# Side-Chain Changes in a Minibinder for a Winged Helix-Turn-Helix Domain

## The surface and the starting design

The target was a winged helix-turn-helix domain-containing protein from Caulobacteraceae; domains of this family commonly bind DNA. The binder covers a surface built mainly from one helical stretch of the target, V84 to S100, whose exposed side chains include V88, F91, L95, L98 and M99. Around this greasy strip lie a strand and loop (S41 to L46), the loop residues H101 and A102, the helix residue R106, and a segment from V134 to T140. Several arginines (R45, R87, R94, R106, R137) make the rim strongly basic.

Target sequence: MISDFLDSDEPGPPSVAAKGLRREAGVGPARVEAGVFIETSPAGRLARVVGPGEPIQDEGVWATDGRFRELDADPADPRQAAAVDRRVRVFKARLDCLMSHAGAARLADLLATVHDRTQDERLAITQQELGALVGLRRATVNEALQALQDRKIVRIGRGRVDICNPEGLAAAACGCESGLADPDMGS

The binder was a 63-residue minibinder with two helices and two short strands between them.

Starting design: MSSSFADEIASLLKLFKDLEKNDPGSHKVDSLSGVVVELDDERKKVVIEFIRDKIELIISAQS

Structure prediction before any mutation:
């Protein structure tokens, strides 16, 4: 009787992550159930944004509070070459973005993507965190956000950015993250 | 050995060398796709980081 009230169709209870919790390389794949995880390079730069229903396949950091499930070891040991190939393709796409788009457009794209994944107008991401991810000094981030605020696209708050005009934000964004939404398809 | 990995490392090293020998400030470099692009100093720094990390990733996959 008692055990009959546990999860009948779930592989187990989900894990909880607080914003800022890191996930190290080699820990294994997980699936985001809520919140936003950001895969990063070893240097901490944005590689790919991972939202609900999508797999975490690399090291990174939780951009929001979140929930996730560790994926089973089948394939807990994907072929090392296949896993590396996927990471190489993600890094190549990010390199192409960095070489093609200015910091303001990359910053807008990150904000637009996190907003889309959370469905929340209030993004509790600091200017320092944004700078570390996008590769901009905090002063440069502030200047880019001020320009967006002057256009009424965002509102700057203490430790957060509010999205006031999602369409205007998307128009300012480079759009590169949408090509990385499904890492299994490798675009 | 796969020529794609060796070619990829060679291309990344060439891009790295091009970034290292150009003057500070914006300058044009050949991209990995063969398109000439212009990079400012902030982007150049992050591109160099990603080149290093990508080369290390490829090398670790061969060991």
């Amino acid at each position: 009787m008692i055990s009959d009230f546990l999860d009948s169709d779930e592989p187990g209870p989900p894990s909880v992550a607080a914003k800022g919790l890191r996930r190290e390389a080699g820990v294994g794949p997980a699936r985001v159930e809520a919140g936003v995880f950001i895969e990063t390079s070893p240097a901490g730069r944005l590689a790919r944004v991972v939202g609900p229903g999508e797999p975490i396949q690399d090291e990174g950091v939780w951009a929001t509070d979140g929930r996730f499930r560790e994926l089973d070891a089948d394939p807990a040991d994907p072929r090392q070459a296949a896993a590396v190939d996927r990471r190489v393709r993600v890094f190549k796409a990010r390199l192409d973005c960095l070489m093609s788009h200015a910091g303001a457009a990359r910053l807008a794209d990150l904000l637009a993507t996190v907003h889309d994944r959370t469905q929340d107008e209030r993004l509790a991401i600091t200017q320092q965190e944004l700078g570390a991810l996008v590769g901009l000094r905090r002063a440069t981030v502030n200047e880019a956000l001020q320009a967006l605020q002057d256009r009424k696209i965002v509102r700057i708050g203490r430790g957060r950015v509010d999205i006031c005009n999602p369409e205007g934000l998307a128009a300012a964004a480079c759009g590169c993250e949408s090509g990385l939404a499904d890492p299994d398809m490798g675009s | 050995m796969s020529s794609s990995f060796a070619d990829e490392i060679a291309s990344l090293l060439k891009l790295f060398k091009d970034l290292e020998k150009n003057d500070p400030g914006s300058h044009k470099v050949d991209s990995l796709s063969g398109v000439v692009v212009e990079l400012d100093d902030e982007r150049k720094k992050v591109v160099i980081e990603f080149i290093r990390d990508k080369i290390e990733l490829i090398i670790s996959a061969q060991s």

No binding was measured: the structures and the effects described here are all computed.

In the starting design, the binder's second helix did most of the work. V46, V47, F50 and I51 lay against the target's greasy strip, while E42, E49 and D53 faced the loops and the basic rim. L15, S31, V37 and L39 gathered around the target's M99.

## V47Y

The first design changed V47, in the middle of the binder's second helix, to tyrosine. The change was predicted to boost binding, and it became part of the working design. V47 had rested on the target's L95, L98 and M99, and Y47 touched the same three residues. Nearby, the binder's R43 gained packing on L98, D53 a hydrogen bond to the backbone of A43, and L57 contact with F91, while L15 lost its contact with M99. A larger aromatic side chain probably covers more of this greasy patch, though the contact list at position 47 did not itself grow.

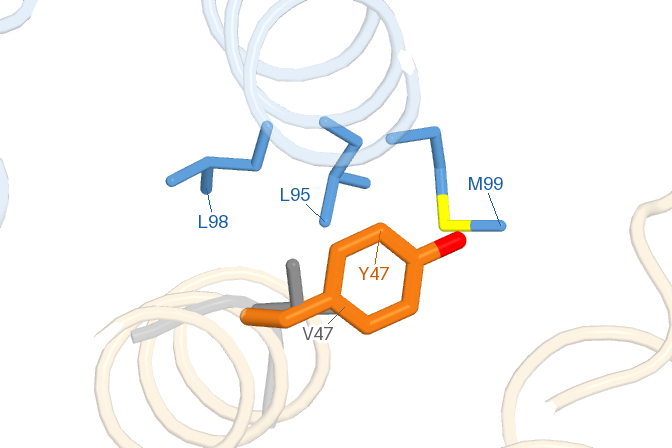
V47Y in close-up, with the old side chain in gray, the new one in orange and the target's L95, L98 and M99 in blue. These views use one predicted model apiece and draw its polar contacts as dashes; the discussion ignores those that don't recur across predictions.

## S31A

Next, S31, on the binder's first strand, was changed to alanine. This was expected to hurt binding badly, so S31 was kept. The serine had sat against the target's M99; with alanine, the model no longer gave a dependable placement of the binder, and no new contacts can be read. Alanine lacks the serine's hydroxyl, which may matter here, but a single contact with M99 does not explain so large a drop.

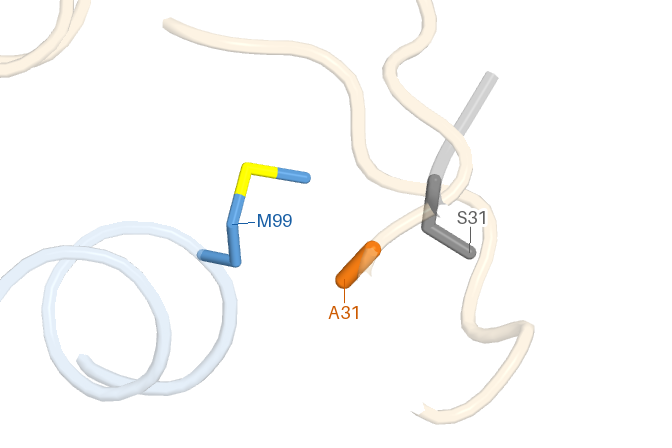
S31A in close-up, beside the target's M99.

## I51A

This design replaced I51, on the second helix, with alanine. Predicted binding fell sharply, and the working design was unchanged. I51 had made only light contact with the target's L95, and the alanine variant had no reliable modelled position. The likely reason is the loss of greasy bulk, although so slight a contact accounts for little of the effect.

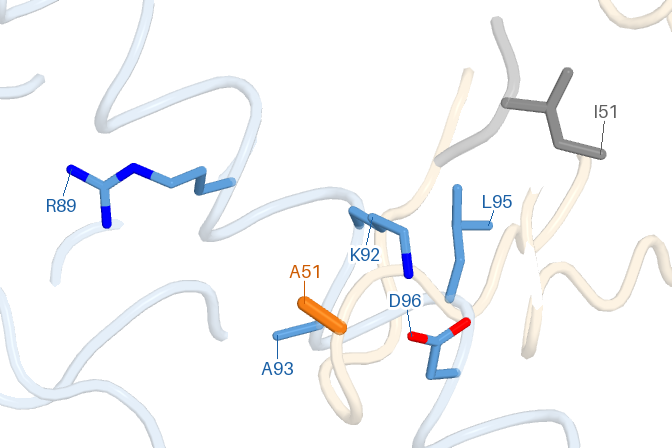
I51A in close-up, the variant laid onto the earlier design's pose, with the target's R89, K92, A93, L95 and D96.

## E8D/K54F

Two changes were made together: E8, on the binder's first helix, to aspartate, and K54, on the second, to phenylalanine. The pair was predicted to diminish binding, and neither was carried forward. E8 had only grazed the target's V88, whereas D8 formed a salt bridge with K92. K54 had packed on F91, and F54 spread over V88, F91, K92 and L95. Elsewhere, the binder's E42 lost its hydrogen bond to T140 and its packing there. The local contacts improved while the prediction worsened, so they do not explain the result, and the pair alone cannot show which change was responsible.

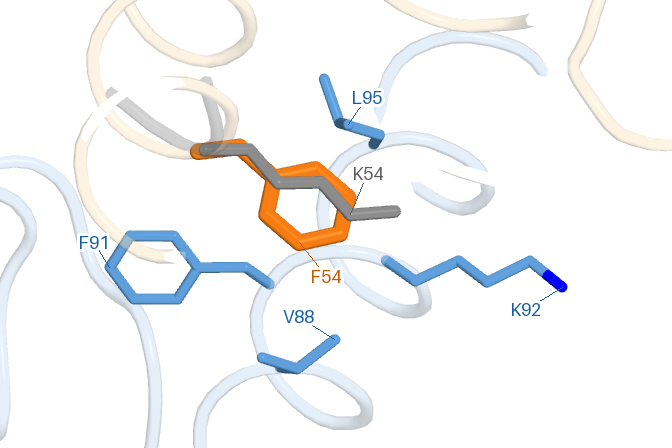
K54F in close-up, with the target's V88, F91, K92 and L95.

## E8D

Here E8D was made alone, with K54 left in place. It was expected to hurt binding severely, more than the pair had, and E8 stayed. The model gave no trustworthy arrangement for D8, so the salt bridge seen in the pair cannot be assumed here. Aspartate keeps the charge but is shorter, which may be what this position tolerates poorly. Since the pair fared less badly, K54F appeared to offset part of the harm.

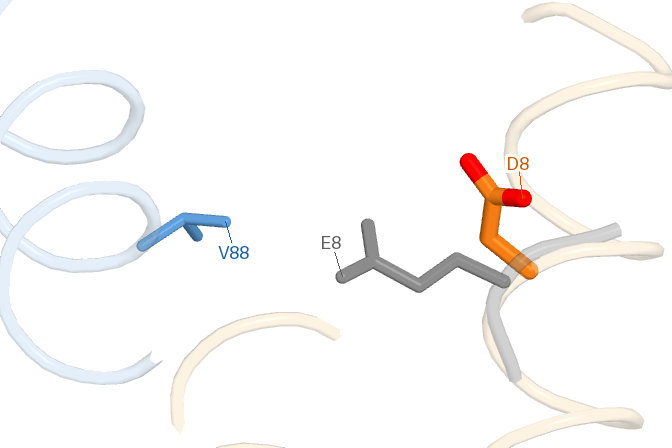
E8D in close-up, the variant laid onto the earlier design's pose, with the target's V88.

## V37I/L57I

V37, on the second strand, and L57, near the end of the second helix, were both changed to isoleucine. Binding was predicted to suffer greatly, and both original residues were retained. V37 had packed on the target's M99, and L57 on R87, V88 and F91; neither isoleucine had a confident modelled placement. All these side chains are greasy, so the fault is more likely one of shape than of polarity. Which of the two did the damage cannot be told.

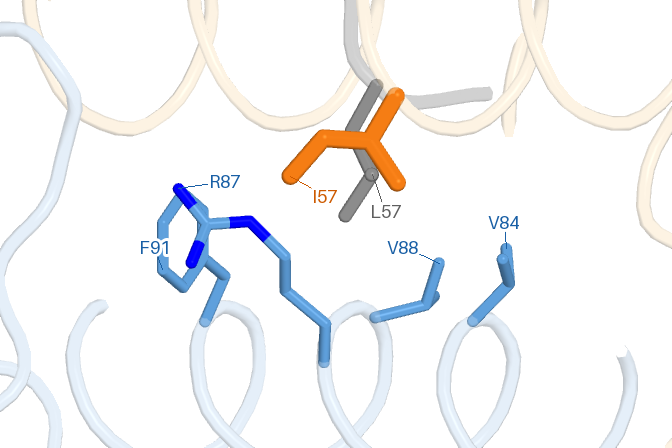
L57I in close-up, with the target's V84, R87, V88 and F91.

## E42Q

E42, at the start of the second helix, was changed to glutamine. The model expected a large loss of binding, and the glutamate was kept. E42 had been a busy residue: it packed on the target's L136, R137 and T140, made a salt bridge with R137, and hydrogen-bonded to T140 and to the backbone of R137. The glutamine variant could not be placed with confidence. Glutamine is nearly the same size but carries no charge, so the lost attraction to R137 is a plausible cause.

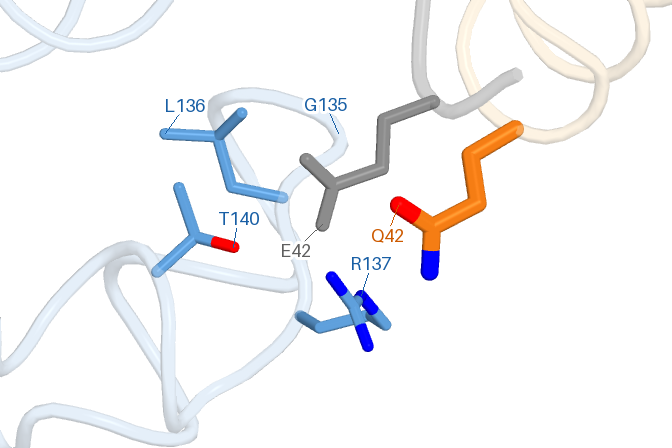
E42Q in close-up, with the target's G135, L136, R137 and T140.

## E49Y

This design put tyrosine in place of E49, on the second helix. The change was predicted to weaken binding heavily and was not adopted. E49 had packed on the target's A43 and formed a salt bridge with its R45, and the variant yielded no dependable interface. Tyrosine is bulkier and normally uncharged, so it cannot replace that salt bridge, which probably counts for much at this basic edge.

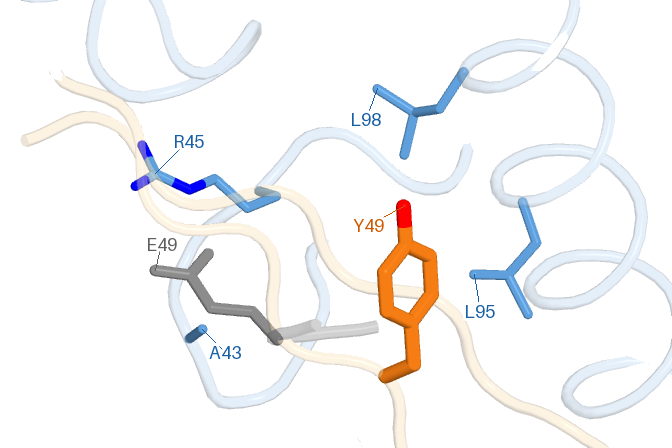
E49Y in close-up, the variant laid onto the earlier design's pose, with the target's A43, R45, L95 and L98.

## D53E

D53, one turn further along the same helix, was changed to glutamate. A severe loss of binding was predicted, so the aspartate remained. D53 had rested on the target's P42 and hydrogen-bonded to the backbone of A43; for E53 the model found no convincing position. The charge is the same and only the length differs, which suggests that this spot beside the loop favors the shorter acid.

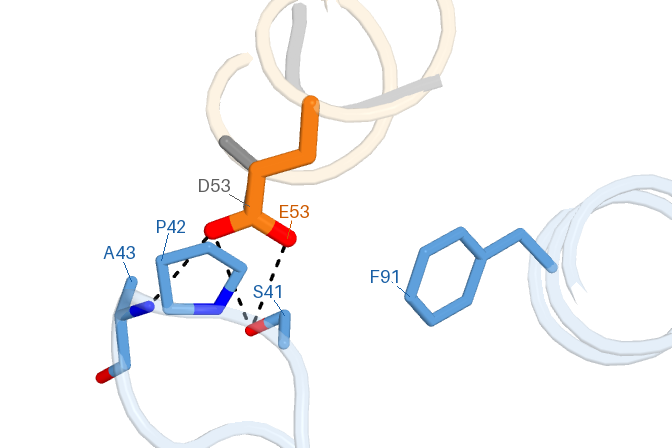
D53E in close-up, with the target's S41, P42, A43 and F91.

## E42D/Y47T

E42 was changed to aspartate and, in the same design, Y47 to threonine. Together they were expected to hurt binding strongly, and the working design kept E42 and Y47. E42 still had its contacts with L136, R137 and T140, and Y47 its packing on L95, L98 and M99; neither replacement was confidently placed. Aspartate is shorter than glutamate and threonine smaller than tyrosine, so either could have lost reach, and the design does not separate them.

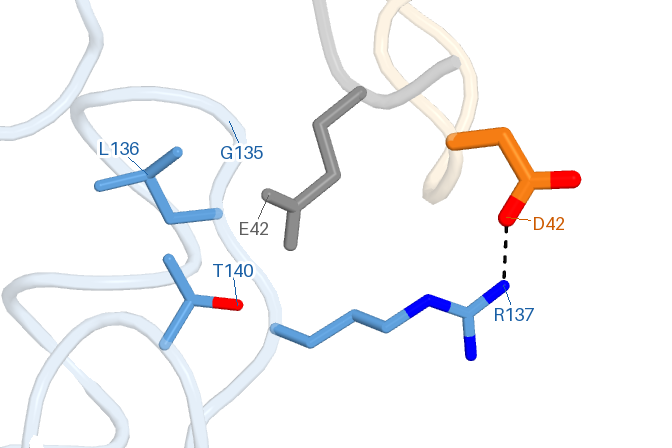
E42D in close-up, with the target's G135, L136, R137 and T140.

## R43I

R43, beside E42 on the second helix, was changed to isoleucine. Predicted binding dropped steeply, and R43 was retained. The arginine had hydrogen-bonded to the backbones of the target's L98 and H101 and packed on L98, H101, A102 and R106, despite lying close to the like charge of R106. The isoleucine variant had no reliable pose. Its side chain cannot form hydrogen bonds, which probably matters more here than its greasy character.

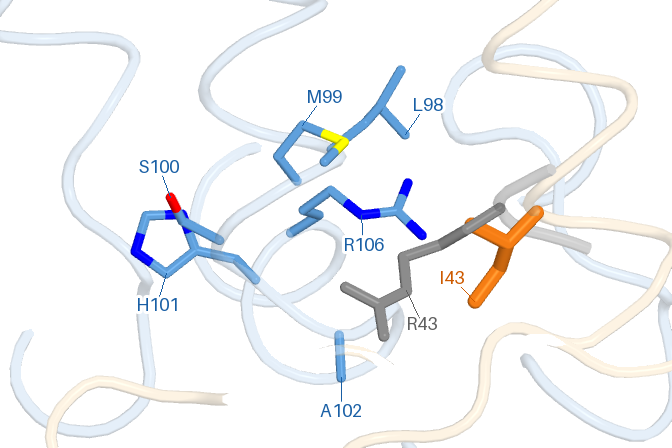
R43I in close-up, the variant laid onto the earlier design's pose, with the target's L98, M99, S100, H101, A102 and R106.

## K54F/L57F

Two positions on the second helix, K54 and L57, were both changed to phenylalanine. The pair was predicted to boost binding, and both changes entered the working design. K54 had packed on the target's F91, while F54 covered V88, F91, K92 and L95. L57 had touched R87, V88 and F91; F57 touched V84, R87 and F91. The binder's F5 also gained contact with V88, E8 a salt bridge with K92, and E49 packing on R45. Two aromatic rings probably suit this greasy stretch around F91, but the gain belongs to the pair.

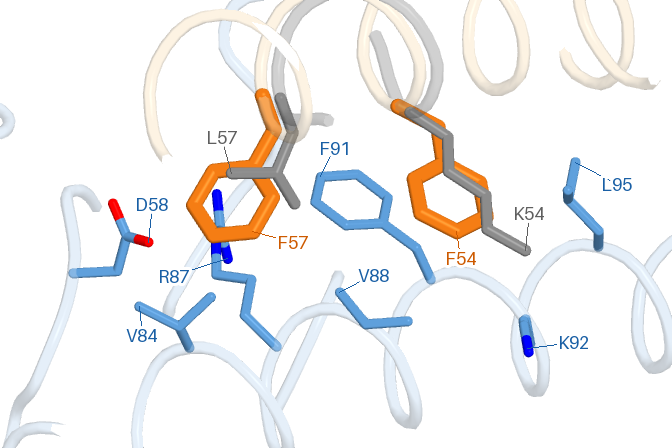
K54F and L57F in close-up, with the target's V84, R87, V88, F91, K92 and L95 among the residues drawn.

## Y47T

Y47 was changed to threonine, this time alone and alongside F54 and F57. The change was expected to help binding and joined the working design. Y47 had packed on L95, L98 and M99, whereas T47 kept only M99. L15 regained its contact with M99, and R43 gained a hydrogen bond to the backbone of M99 while losing its bond to the backbone of H101 and its packing on R106. E42 lost its hydrogen bond to T140. On balance, these contacts do not explain the improvement.

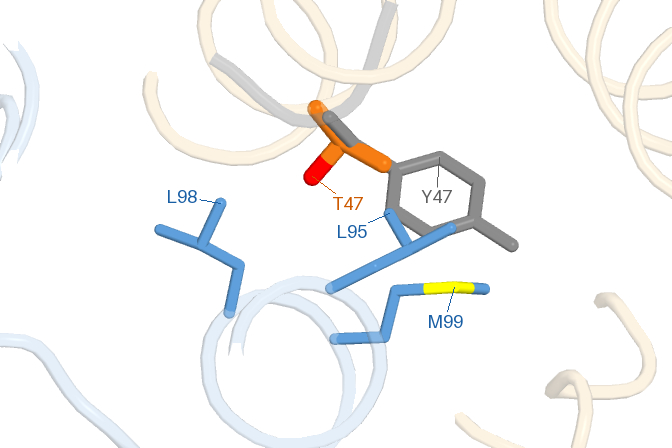
Y47T in close-up, with the target's L95, L98 and M99.

## F54I

F54 was changed to isoleucine. Predicted binding was essentially unchanged, so F54 stayed. The phenylalanine had packed on V88, F91 and K92; I54 packed on F91 and L95. Around it, the backbone of S33 gained a hydrogen bond to D96, and D53 gained one to S41 along with packing on A43, while E42 lost contact with L136 and E49 lost its packing on A43 and R45. Both side chains are greasy, which may be why one could stand in for the other.

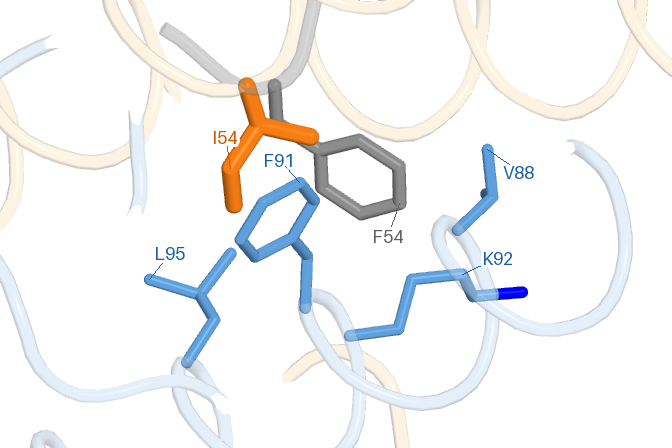
F54I in close-up, with the target's V88, F91, K92 and L95.

## S31T/R43Q

S31 was changed to threonine and R43 to glutamine. The pair was predicted to improve binding, and both were carried forward. S31 had hydrogen-bonded to the target's D96 and packed on M99; T31 kept the packing on M99. R43 had hydrogen-bonded to the backbones of L98 and M99, and Q43 reached those and H101 as well. V29 also gained contact with M99, and D53 a hydrogen bond to S41. Glutamine can hydrogen-bond without setting a positive charge near R106, which may have helped, but the two changes were not tested apart.

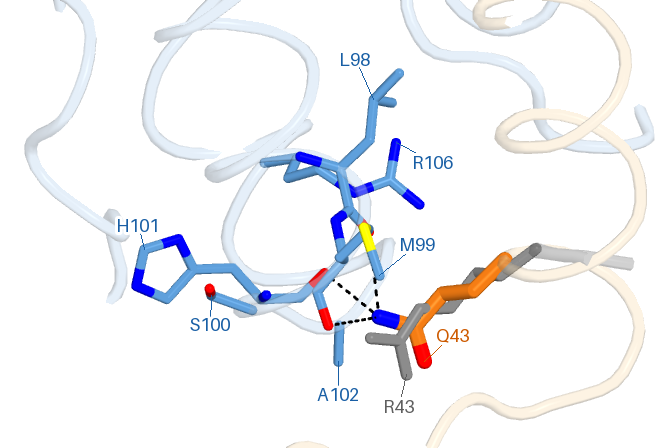
R43Q in close-up, with the target's L98, M99, S100, H101, A102 and R106.

## The best design

The design with S31T and R43Q was the best overall. Relative to the start it carried S31T, R43Q, V47T, K54F and L57F, and it was predicted to bind far better, with a confidently modelled interface.

Final design: MSSSFADEIASLLKLFKDLEKNDPGSHKVDTLSGVVVELDDEQKKVTIEFIRDFIEFIISAQS

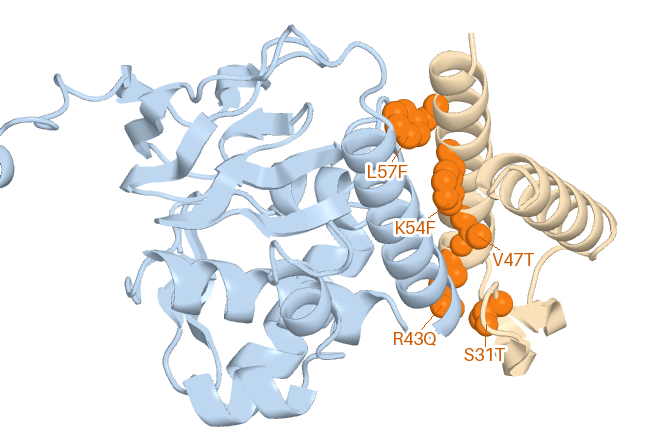
The whole final complex, with the target in pale blue, the binder in pale orange and the side chains that differ from the start as orange spheres.

## What this target wants from a binder

The predictions favor a binder helix that lays greasy side chains along the target's V84 to M99 stretch. F50 and V46 sat at the center of that contact and were never varied. I51 appeared to need more bulk than alanine. At position 54, phenylalanine and isoleucine were predicted to do about equally well. At 57, phenylalanine was favored together with F54, while isoleucine appeared only in a poor pair with V37I, so its own effect is unknown.

Acidic residues are favored where the helix meets the target's loops and basic rim. Glutamate at 42 faced R137 and T140, and the loss of its charge was predicted to be costly; aspartate there was tried only alongside Y47T. Glutamate at 49 paired with R45, and tyrosine was a poor substitute. At 53 the shorter aspartate was preferred, and at 8 the longer glutamate, so acids are not interchangeable even where the charge is kept.

Position 43 seems to need a side chain that can hydrogen-bond to the exposed backbone from L98 to H101. Glutamine did well there, though only together with S31T, and isoleucine did poorly. Position 31, against M99, is best kept as serine or threonine rather than alanine, with the same caution about threonine. Position 47 was more permissive: tyrosine was favored over valine, and threonine over tyrosine once F54 and F57 were present, for reasons the contacts leave open.

The predictions therefore advise against trimming greasy side chains in the core, removing the acids that face R45 and R137, or placing a purely greasy residue at position 43.